# Substitutions in a nanobody against a SnoaL-like protein

The nanobody covers a largely nonpolar surface on its target, a SnoaL-like domain-containing protein from Actinomycetes. The patch is formed mainly by two helical stretches and an alanine-threonine-proline loop.

Target sequence: MTAQTRETVQAYHRARFDGDVTAAAAELAGTFTFRSPLIESADTRGHLDGLAAFVGIVTGVDLISELYGETEATLVYDVHTATPVGTQHTAEHFRLRDGKIEAITLIFDATRWHPLMAAVQR

Starting nanobody: EVQLVESGGGLVQPGRSLTLSCAASGFSVSDLLMGWYRQAPGKQRELVAAIYGEFINYADSVKGRFTISRDNAKNSIYLQMNSLRPEDTALYYCAALSFSAFKRYWGQGTQVTVSS

Predicted structure:
């Protein structure tokens, strides 16, 4: 049901950006997978570790668009960060199974992230 | 092994100043995104200030009152807190983020209490 999909995705989105990674994790299926321009593939543990680190540098989120289907959703939002990257313009696709999120794909321009992740500083 | 040790917390009256220090070991403070976070009772931990290279960011609630700085020779960061208010009362944490590992490290915190 689209209402169930909306409820699950909205709960996940709010919980993670409120910094409640445990509550966000509760919306994920046991078979959960994650990918982004920076991560080719991650399981639940890999994703939650990265999420915990990321939300700590988030200074704000502006939700632009929400689209909900029966078993999928797409959120478009700007996430403001306390990093030299600044604002990340993000599209996030969710696939659901049995009312839980089983896959997340992030879509954003990683150009500014790559130098930071590759840097060896003196 | 990464370690972050905060110091400088205490009880102060509104309008006064404090300087927090964070001594780092196991990495150079110039290599990671360094920051100060705070957590008031019953609230989520929030970012106060961050520094990486020449980049500096402040939470809106502390802009103009707090200054983050870095001393590479002492491998430390500082938070100068001026014009303190009761709402600044919190446990203050030093933190480091490695972009390459995308991993965050925390200190144990130092308490700041602003009260008459």
């Amino acid at each position: 049901m689209t209402a169930q999909t909306r409820e699950t995705v909205q709960a996940y989105h709010r919980a993670r950006f409120d910094g409640d990674v445990t509550a966000a994790a509760a919306e994920l299926a046991g078979t959960f997978t994650f990918r982004s321009p920076l991560i080719e593939s991650a399981d639940t543990r890999g994703h939650l570790d990265g999420l915990a680190a990321f939300v700590g540098i988030v200074t704000g989120v502006d939700l632009i668009s929400e689209l909900y289907g029966e078993t999928e959703a797409t959120l478009v939002y700007d996430v403001h960060t306390a990093t030299p990257v600044g604002t990340q313009h993000t599209a996030e696709h969710f696939r659901l199974r049995d009312g839980k999120i089983e896959a997340i794909t992030l879509i954003f321009d990683a150009t500014r992230w790559h130098p930071l992740m590759a840097a060896v500083q003196r | 092994e990464v370690q972050l040790v905060e110091s400088g917390g205490g009880l102060v009256q509104p309008g006064r100043s404090l300087t927090l220090s964070c001594a780092a070991s196991g990495f150079s403070v110039s290599d990671l995104l360094m920051g100060w976070y705070r957590q008031a009772p019953g609230k989520q931990r929030e970012l106060v200030a961050a520094i990486y290279g020449e980049f500096i960011n402040y939470a809106d609630s502390v802009k103009g009152r707090f200054t983050i700085s870095r001393d590479n020779a002492k491998n430390s960061i500082y938070l100068q807190m001026n014009s303190l208010r009761p709402e600044d009362t919190a446990l203050y944490y030093c933190a480091a983020l490695s972009f390459s590992a995308f991993k965050r490290y925390w200190g144990q915190g130092t308490q700041v209490t602003v009260s008459s």

Residues are numbered sequentially along each chain, not by an antibody scheme. The binder's CDR1 and CDR2 meet the target's A82–P84 loop, while CDR3 reaches the helices around A53 and W113. All structures and binding outcomes here are computed predictions, with no affinity measurements to back them. Each variant is built from the running best and compared with it.

## R104L

Binder R104, in CDR3, hydrogen-bonds to the backbone of target A53 and rests against G56. What happens with leucine here?

Result: The substitution is predicted to boost binding and joins the running best. L104 gives up the hydrogen bond and packs against target A53. This nonpolar spot may suit an uncharged side chain better than arginine.

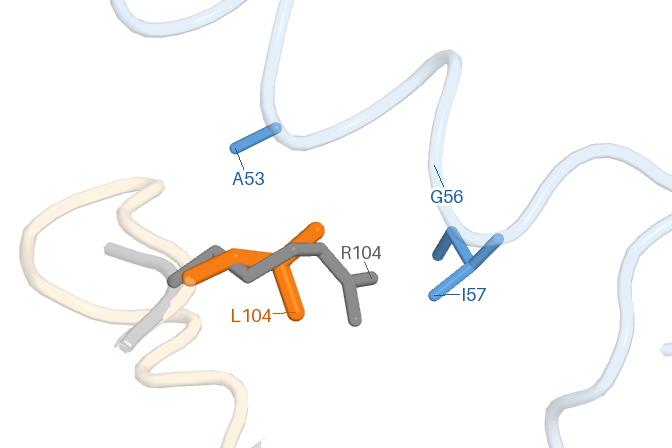
R104L beside target A53, G56 and I57, with the old side chain gray, the new one orange and target residues blue. The close-ups each come from a single predicted structure, whose polar contacts are dashed; the text counts only contacts that most of the models share.

## S100Y

Binder S100, in CDR3, only grazes target V120. How does the larger tyrosine fare?

Result: It is predicted to be severely damaging, so serine stays. Y100 also makes only glancing contact with target V120, and the contacts do not explain the loss.

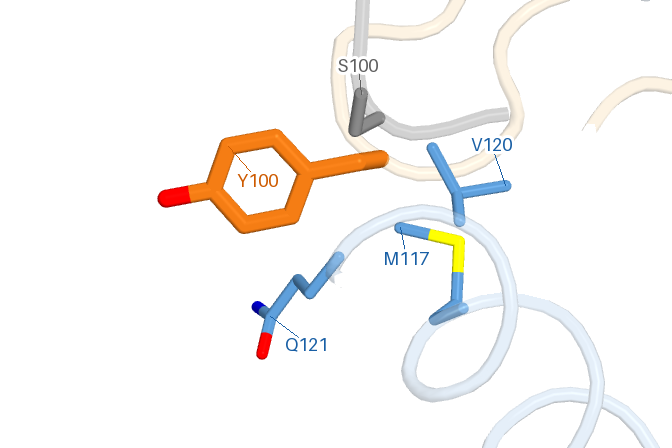
S100Y with target M117, V120 and Q121.

## A50W

In CDR2, binder A50 sits just within reach of target A82. What does tryptophan do here?

Result: A50W is predicted to diminish binding sharply and is dropped. The variant cannot be placed reliably on the target, possibly because the bulky indole has no room.

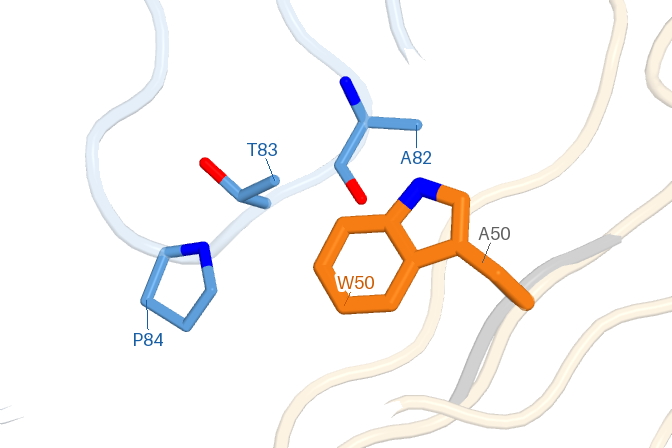
A50W overlaid on the running best's pose, with target A82, T83 and P84.

## F55L

Binder F55, in CDR2, lies across target A82, T83 and P84. What follows when leucine replaces the ring?

Result: The change is predicted to be highly damaging, and F55 remains. No reliable binding arrangement emerges, which suggests that this design depends on the ring to hold the target loop.

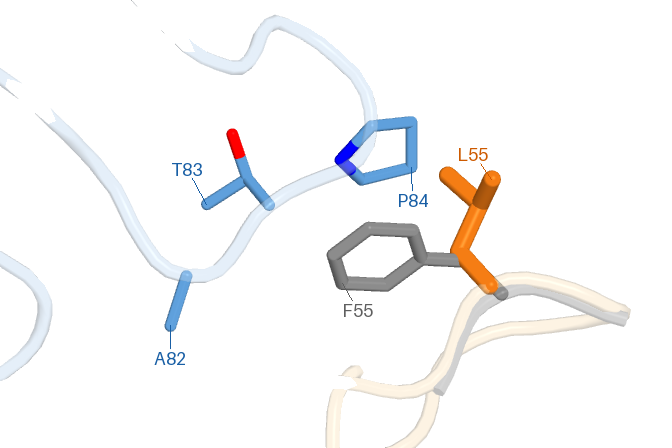
F55L overlaid on the running best's pose, with target A82, T83 and P84.

## F99M

Binder F99, in CDR3, nestles among target T83, W113, L116 and M117. How does flexible methionine compare?

Result: Methionine is predicted to diminish binding greatly and is not kept. It retains target W113 and M117 but loses T83 and L116, while binder L32 picks up target V120. A thin chain probably fills this hydrophobic site less well than a flat ring.

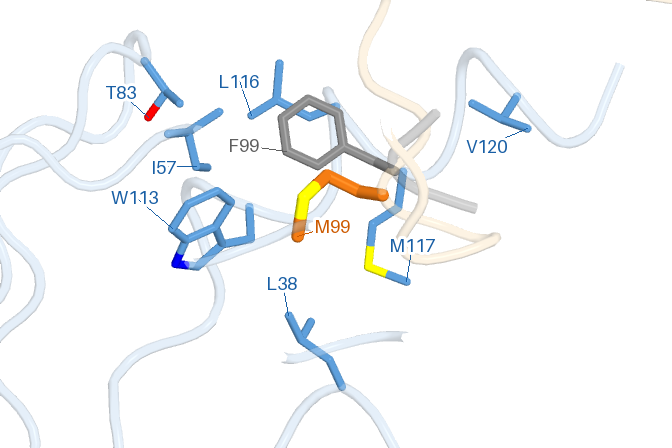
F99M among target T83, W113, L116, M117 and V120.

## F99Y

Tyrosine adds a hydroxyl to the same binder ring, which contacts target T83, W113, L116 and M117. What is the effect?

Result: F99Y is predicted to be very damaging, so phenylalanine stays. Y99 keeps the three helix contacts but trades target T83 for V120, which binder L32 also reaches. The hydroxyl may be costly to bury, or may shift the ring.

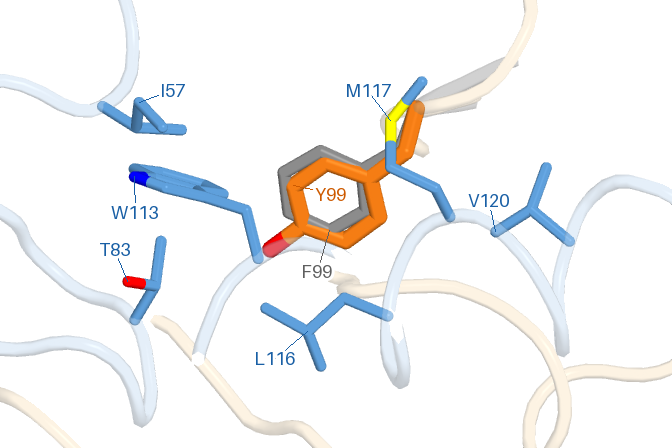
F99Y among target I57, T83, W113, L116, M117 and V120.

## N57Y

Binder N57, in CDR2, leans on target A82. How does tyrosine perform in its place?

Result: N57Y is predicted to be advantageous and is carried forward alongside R104L. Y57 keeps target A82 and adds T59, so the longer aromatic side chain probably helps by covering more surface.

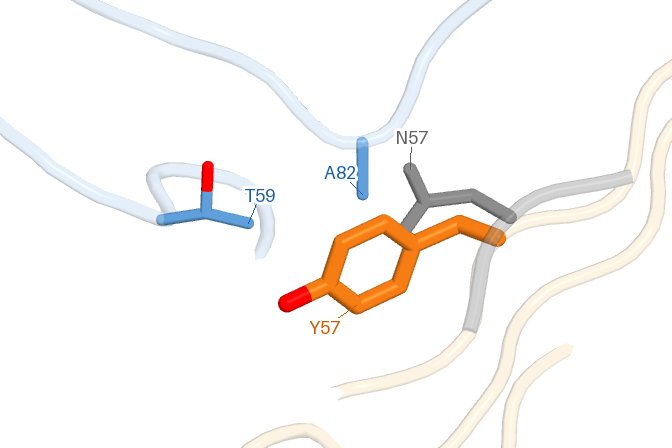
N57Y with target T59 and A82.

## F55L alongside Y57

Binder F55 still spans target A82, T83 and P84, now with binder Y57 nearby. What does F55L do in this setting?

Result: This time it is predicted to be tolerated, though without a gain the running best keeps F55. L55 touches target T83 and P84 but not A82. Elsewhere, binder Q44 gains target D18, G19 and D20, and binder F99 loses M117. Only N57Y separates the two F55L variants, suggesting that Y57 steadies CDR2 enough to make the phenyl ring dispensable.

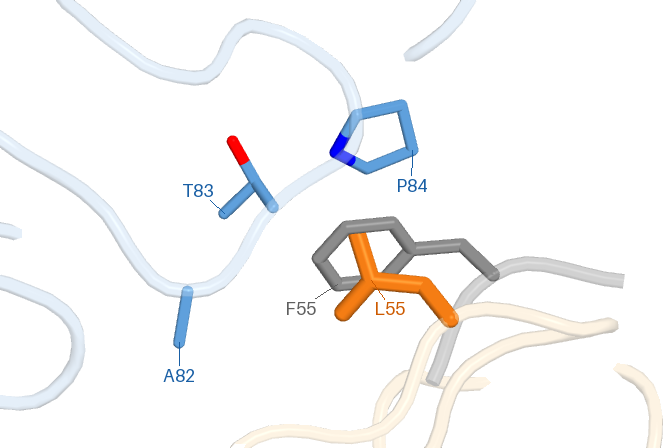
F55L with target A82, T83 and P84.

## F99L

Binder F99 bridges target T83 to W113, L116 and M117. How does a branched, aliphatic leucine compare?

Result: Leucine is predicted to diminish binding and is set aside. L99 reaches only target W113 and L116, while binder F102 leaves target F54 for I39 and M117. All three replacements of F99 lose target T83, so phenylalanine's particular fit seems to matter beyond hydrophobicity.

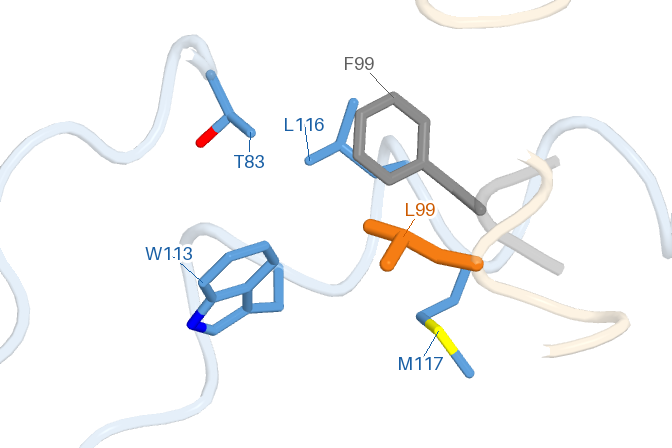
F99L among target T83, W113, L116 and M117.

## D31Y

Binder D31, in CDR1, brushes Q121 and R122 at the end of the target chain. What comes of a tyrosine here?

Result: Binding is predicted to be essentially unchanged, and D31 stays. Y31 packs against both target residues, but a chain end is often mobile, so these contacts may be worth little.

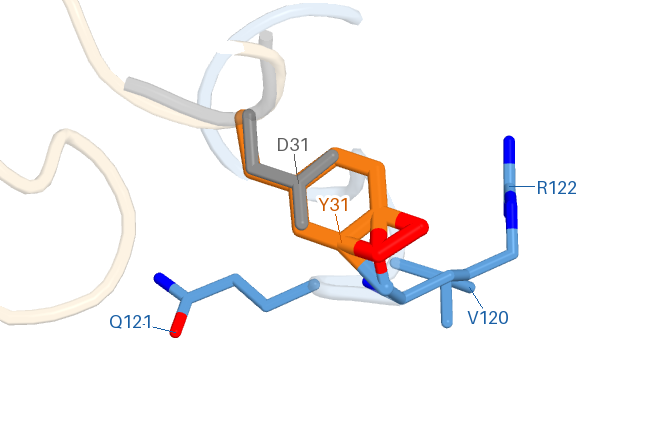
D31Y with target V120, Q121 and R122.

## L104W

Binder L104 rests on target A53. What happens when it becomes tryptophan?

Result: The substitution is predicted to be neutral, leaving leucine in place. W104 hydrogen-bonds to the backbone of target A53 and contacts A53, G56 and I57. Binder F102 gains target M117, but framework Y37 loses its packing against target G56. The gains and losses may cancel.

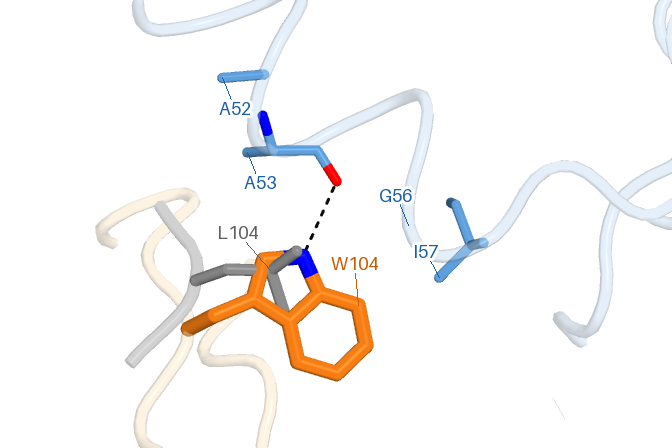
L104W with target A52, A53, G56 and I57.

## L33Y

In CDR1, binder L33 sits against target T83. How does tyrosine fare here?

Result: L33Y is predicted to be tolerated without benefit and is not adopted. Y33 contacts target I57, A82 and T83 and hydrogen-bonds to the A82 backbone. The new bond may only repay the cost of stripping water from the hydroxyl.

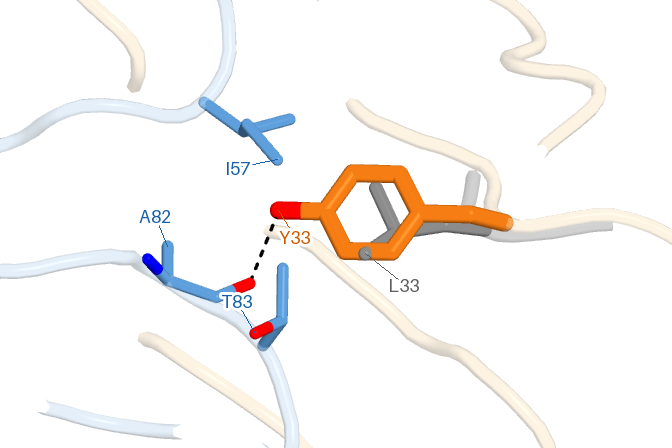
L33Y with target I57, A82 and T83.

## L104F

Binder L104 has target A53 as its packing partner. What is the effect of phenylalanine?

Result: Predicted binding stays about level, and leucine is retained. F104 covers target G56 as well as A53, but as with tryptophan, extra coverage here seems to count for little.

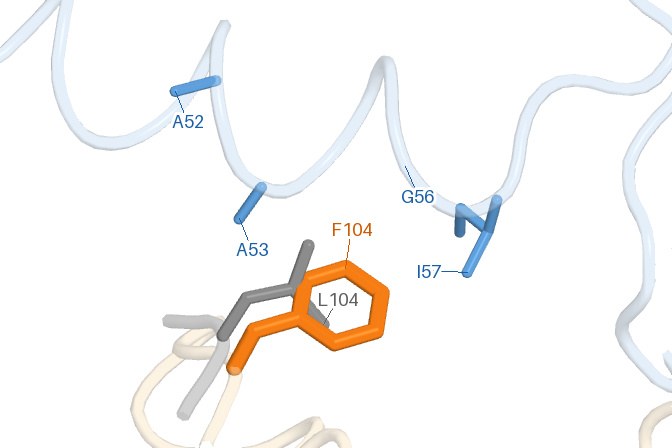
L104F with target A52, A53, G56 and I57.

## L97F

Binder L97, in CDR3, contacts target I57. What does phenylalanine do at this position?

Result: It is predicted to boost binding, and L97F joins R104L and N57Y in the running best. F97 touches both A53 and I57, one turn apart on the target helix. The broad ring probably fits this nonpolar face more fully.

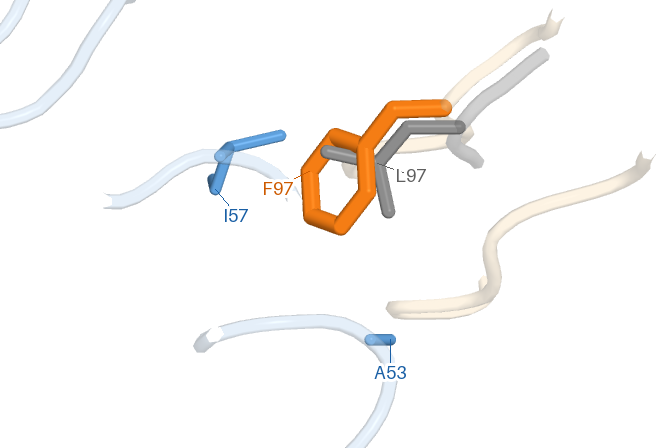
L97F with target A53 and I57.

## F97I

Binder F97 now spans target A53 and I57. How does isoleucine compare?

Result: F97I is predicted to be damaging, so the ring stays. I97 contacts only target I57, and binder F102 exchanges target F54 for I39. Like leucine, isoleucine appears too short to bridge the helical turn.

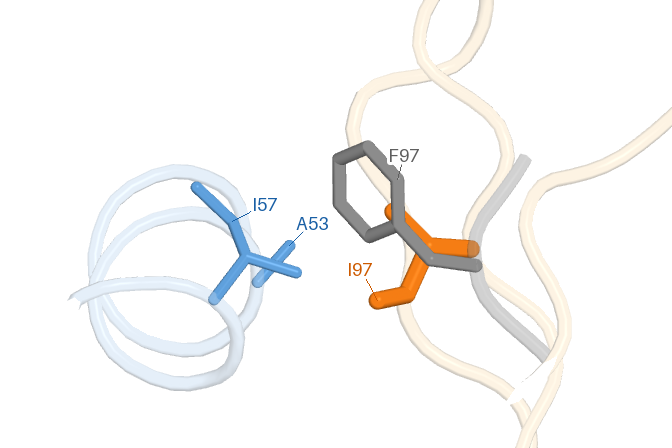
F97I with target A53 and I57.

## L104S

In the running best, binder L104 lies against target A53 and G56. What happens with a small, polar serine?

Result: Serine is predicted to be tolerated, with no clear change, and L104 remains. S104 scarcely reaches target A53, so packing here seems to contribute little. The predicted benefit of R104L may owe more to removing arginine than to adding leucine.

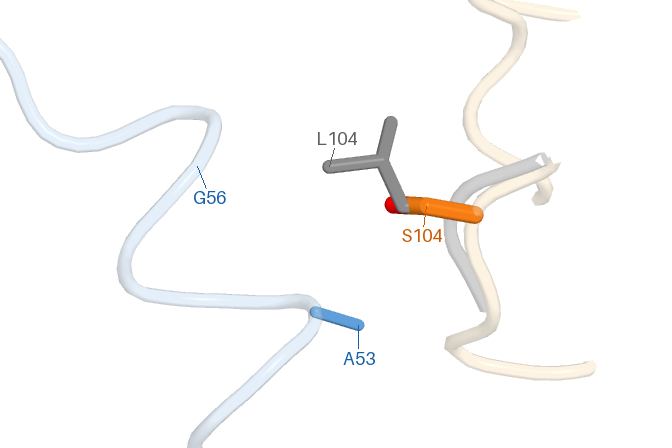
L104S with target A53 and G56.

## The design with R104L, N57Y and L97F

The best design overall carries these three substitutions. It is predicted to bind far better than the start, and its interface is modelled with confidence.

Final sequence: EVQLVESGGGLVQPGRSLTLSCAASGFSVSDLLMGWYRQAPGKQRELVAAIYGEFIYYADSVKGRFTISRDNAKNSIYLQMNSLRPEDTALYYCAAFSFSAFKLYWGQGTQVTVSS

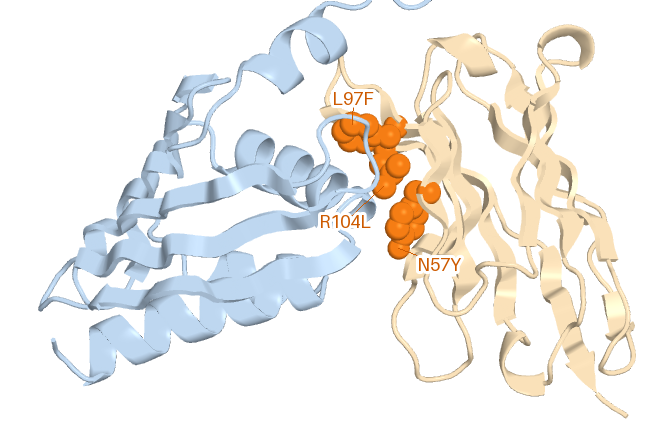
The final complex, with the target pale blue, the binder pale orange and the side chains from N57Y, L97F and R104L as orange spheres.

## What this target wants from a binder

The predictions favor aromatic rings fitted to nonpolar surfaces. In CDR3, they prefer phenylalanine at binder position 99, joining target T83 to W113, L116 and M117, and at 97, spanning target A53 and I57. In CDR2, they favor tyrosine at 57, against target T59 and A82. Binder F55 covers the target's A82–P84 loop, and leucine is tolerated there only in the variant with Y57.

Binder Y52 and F102 add packing, and framework Y37 and Q44 hydrogen-bond to the target backbone at G56 and D18, respectively, though no variant tests these four. Binder position 104 accepts uncharged side chains of many sizes, while tyrosine at 31 or 33 adds contacts without a predicted gain.

The predictions argue against arginine at binder position 104, tryptophan at 50, tyrosine at 100, leucine or isoleucine at 97, and methionine, leucine or even tyrosine at 99.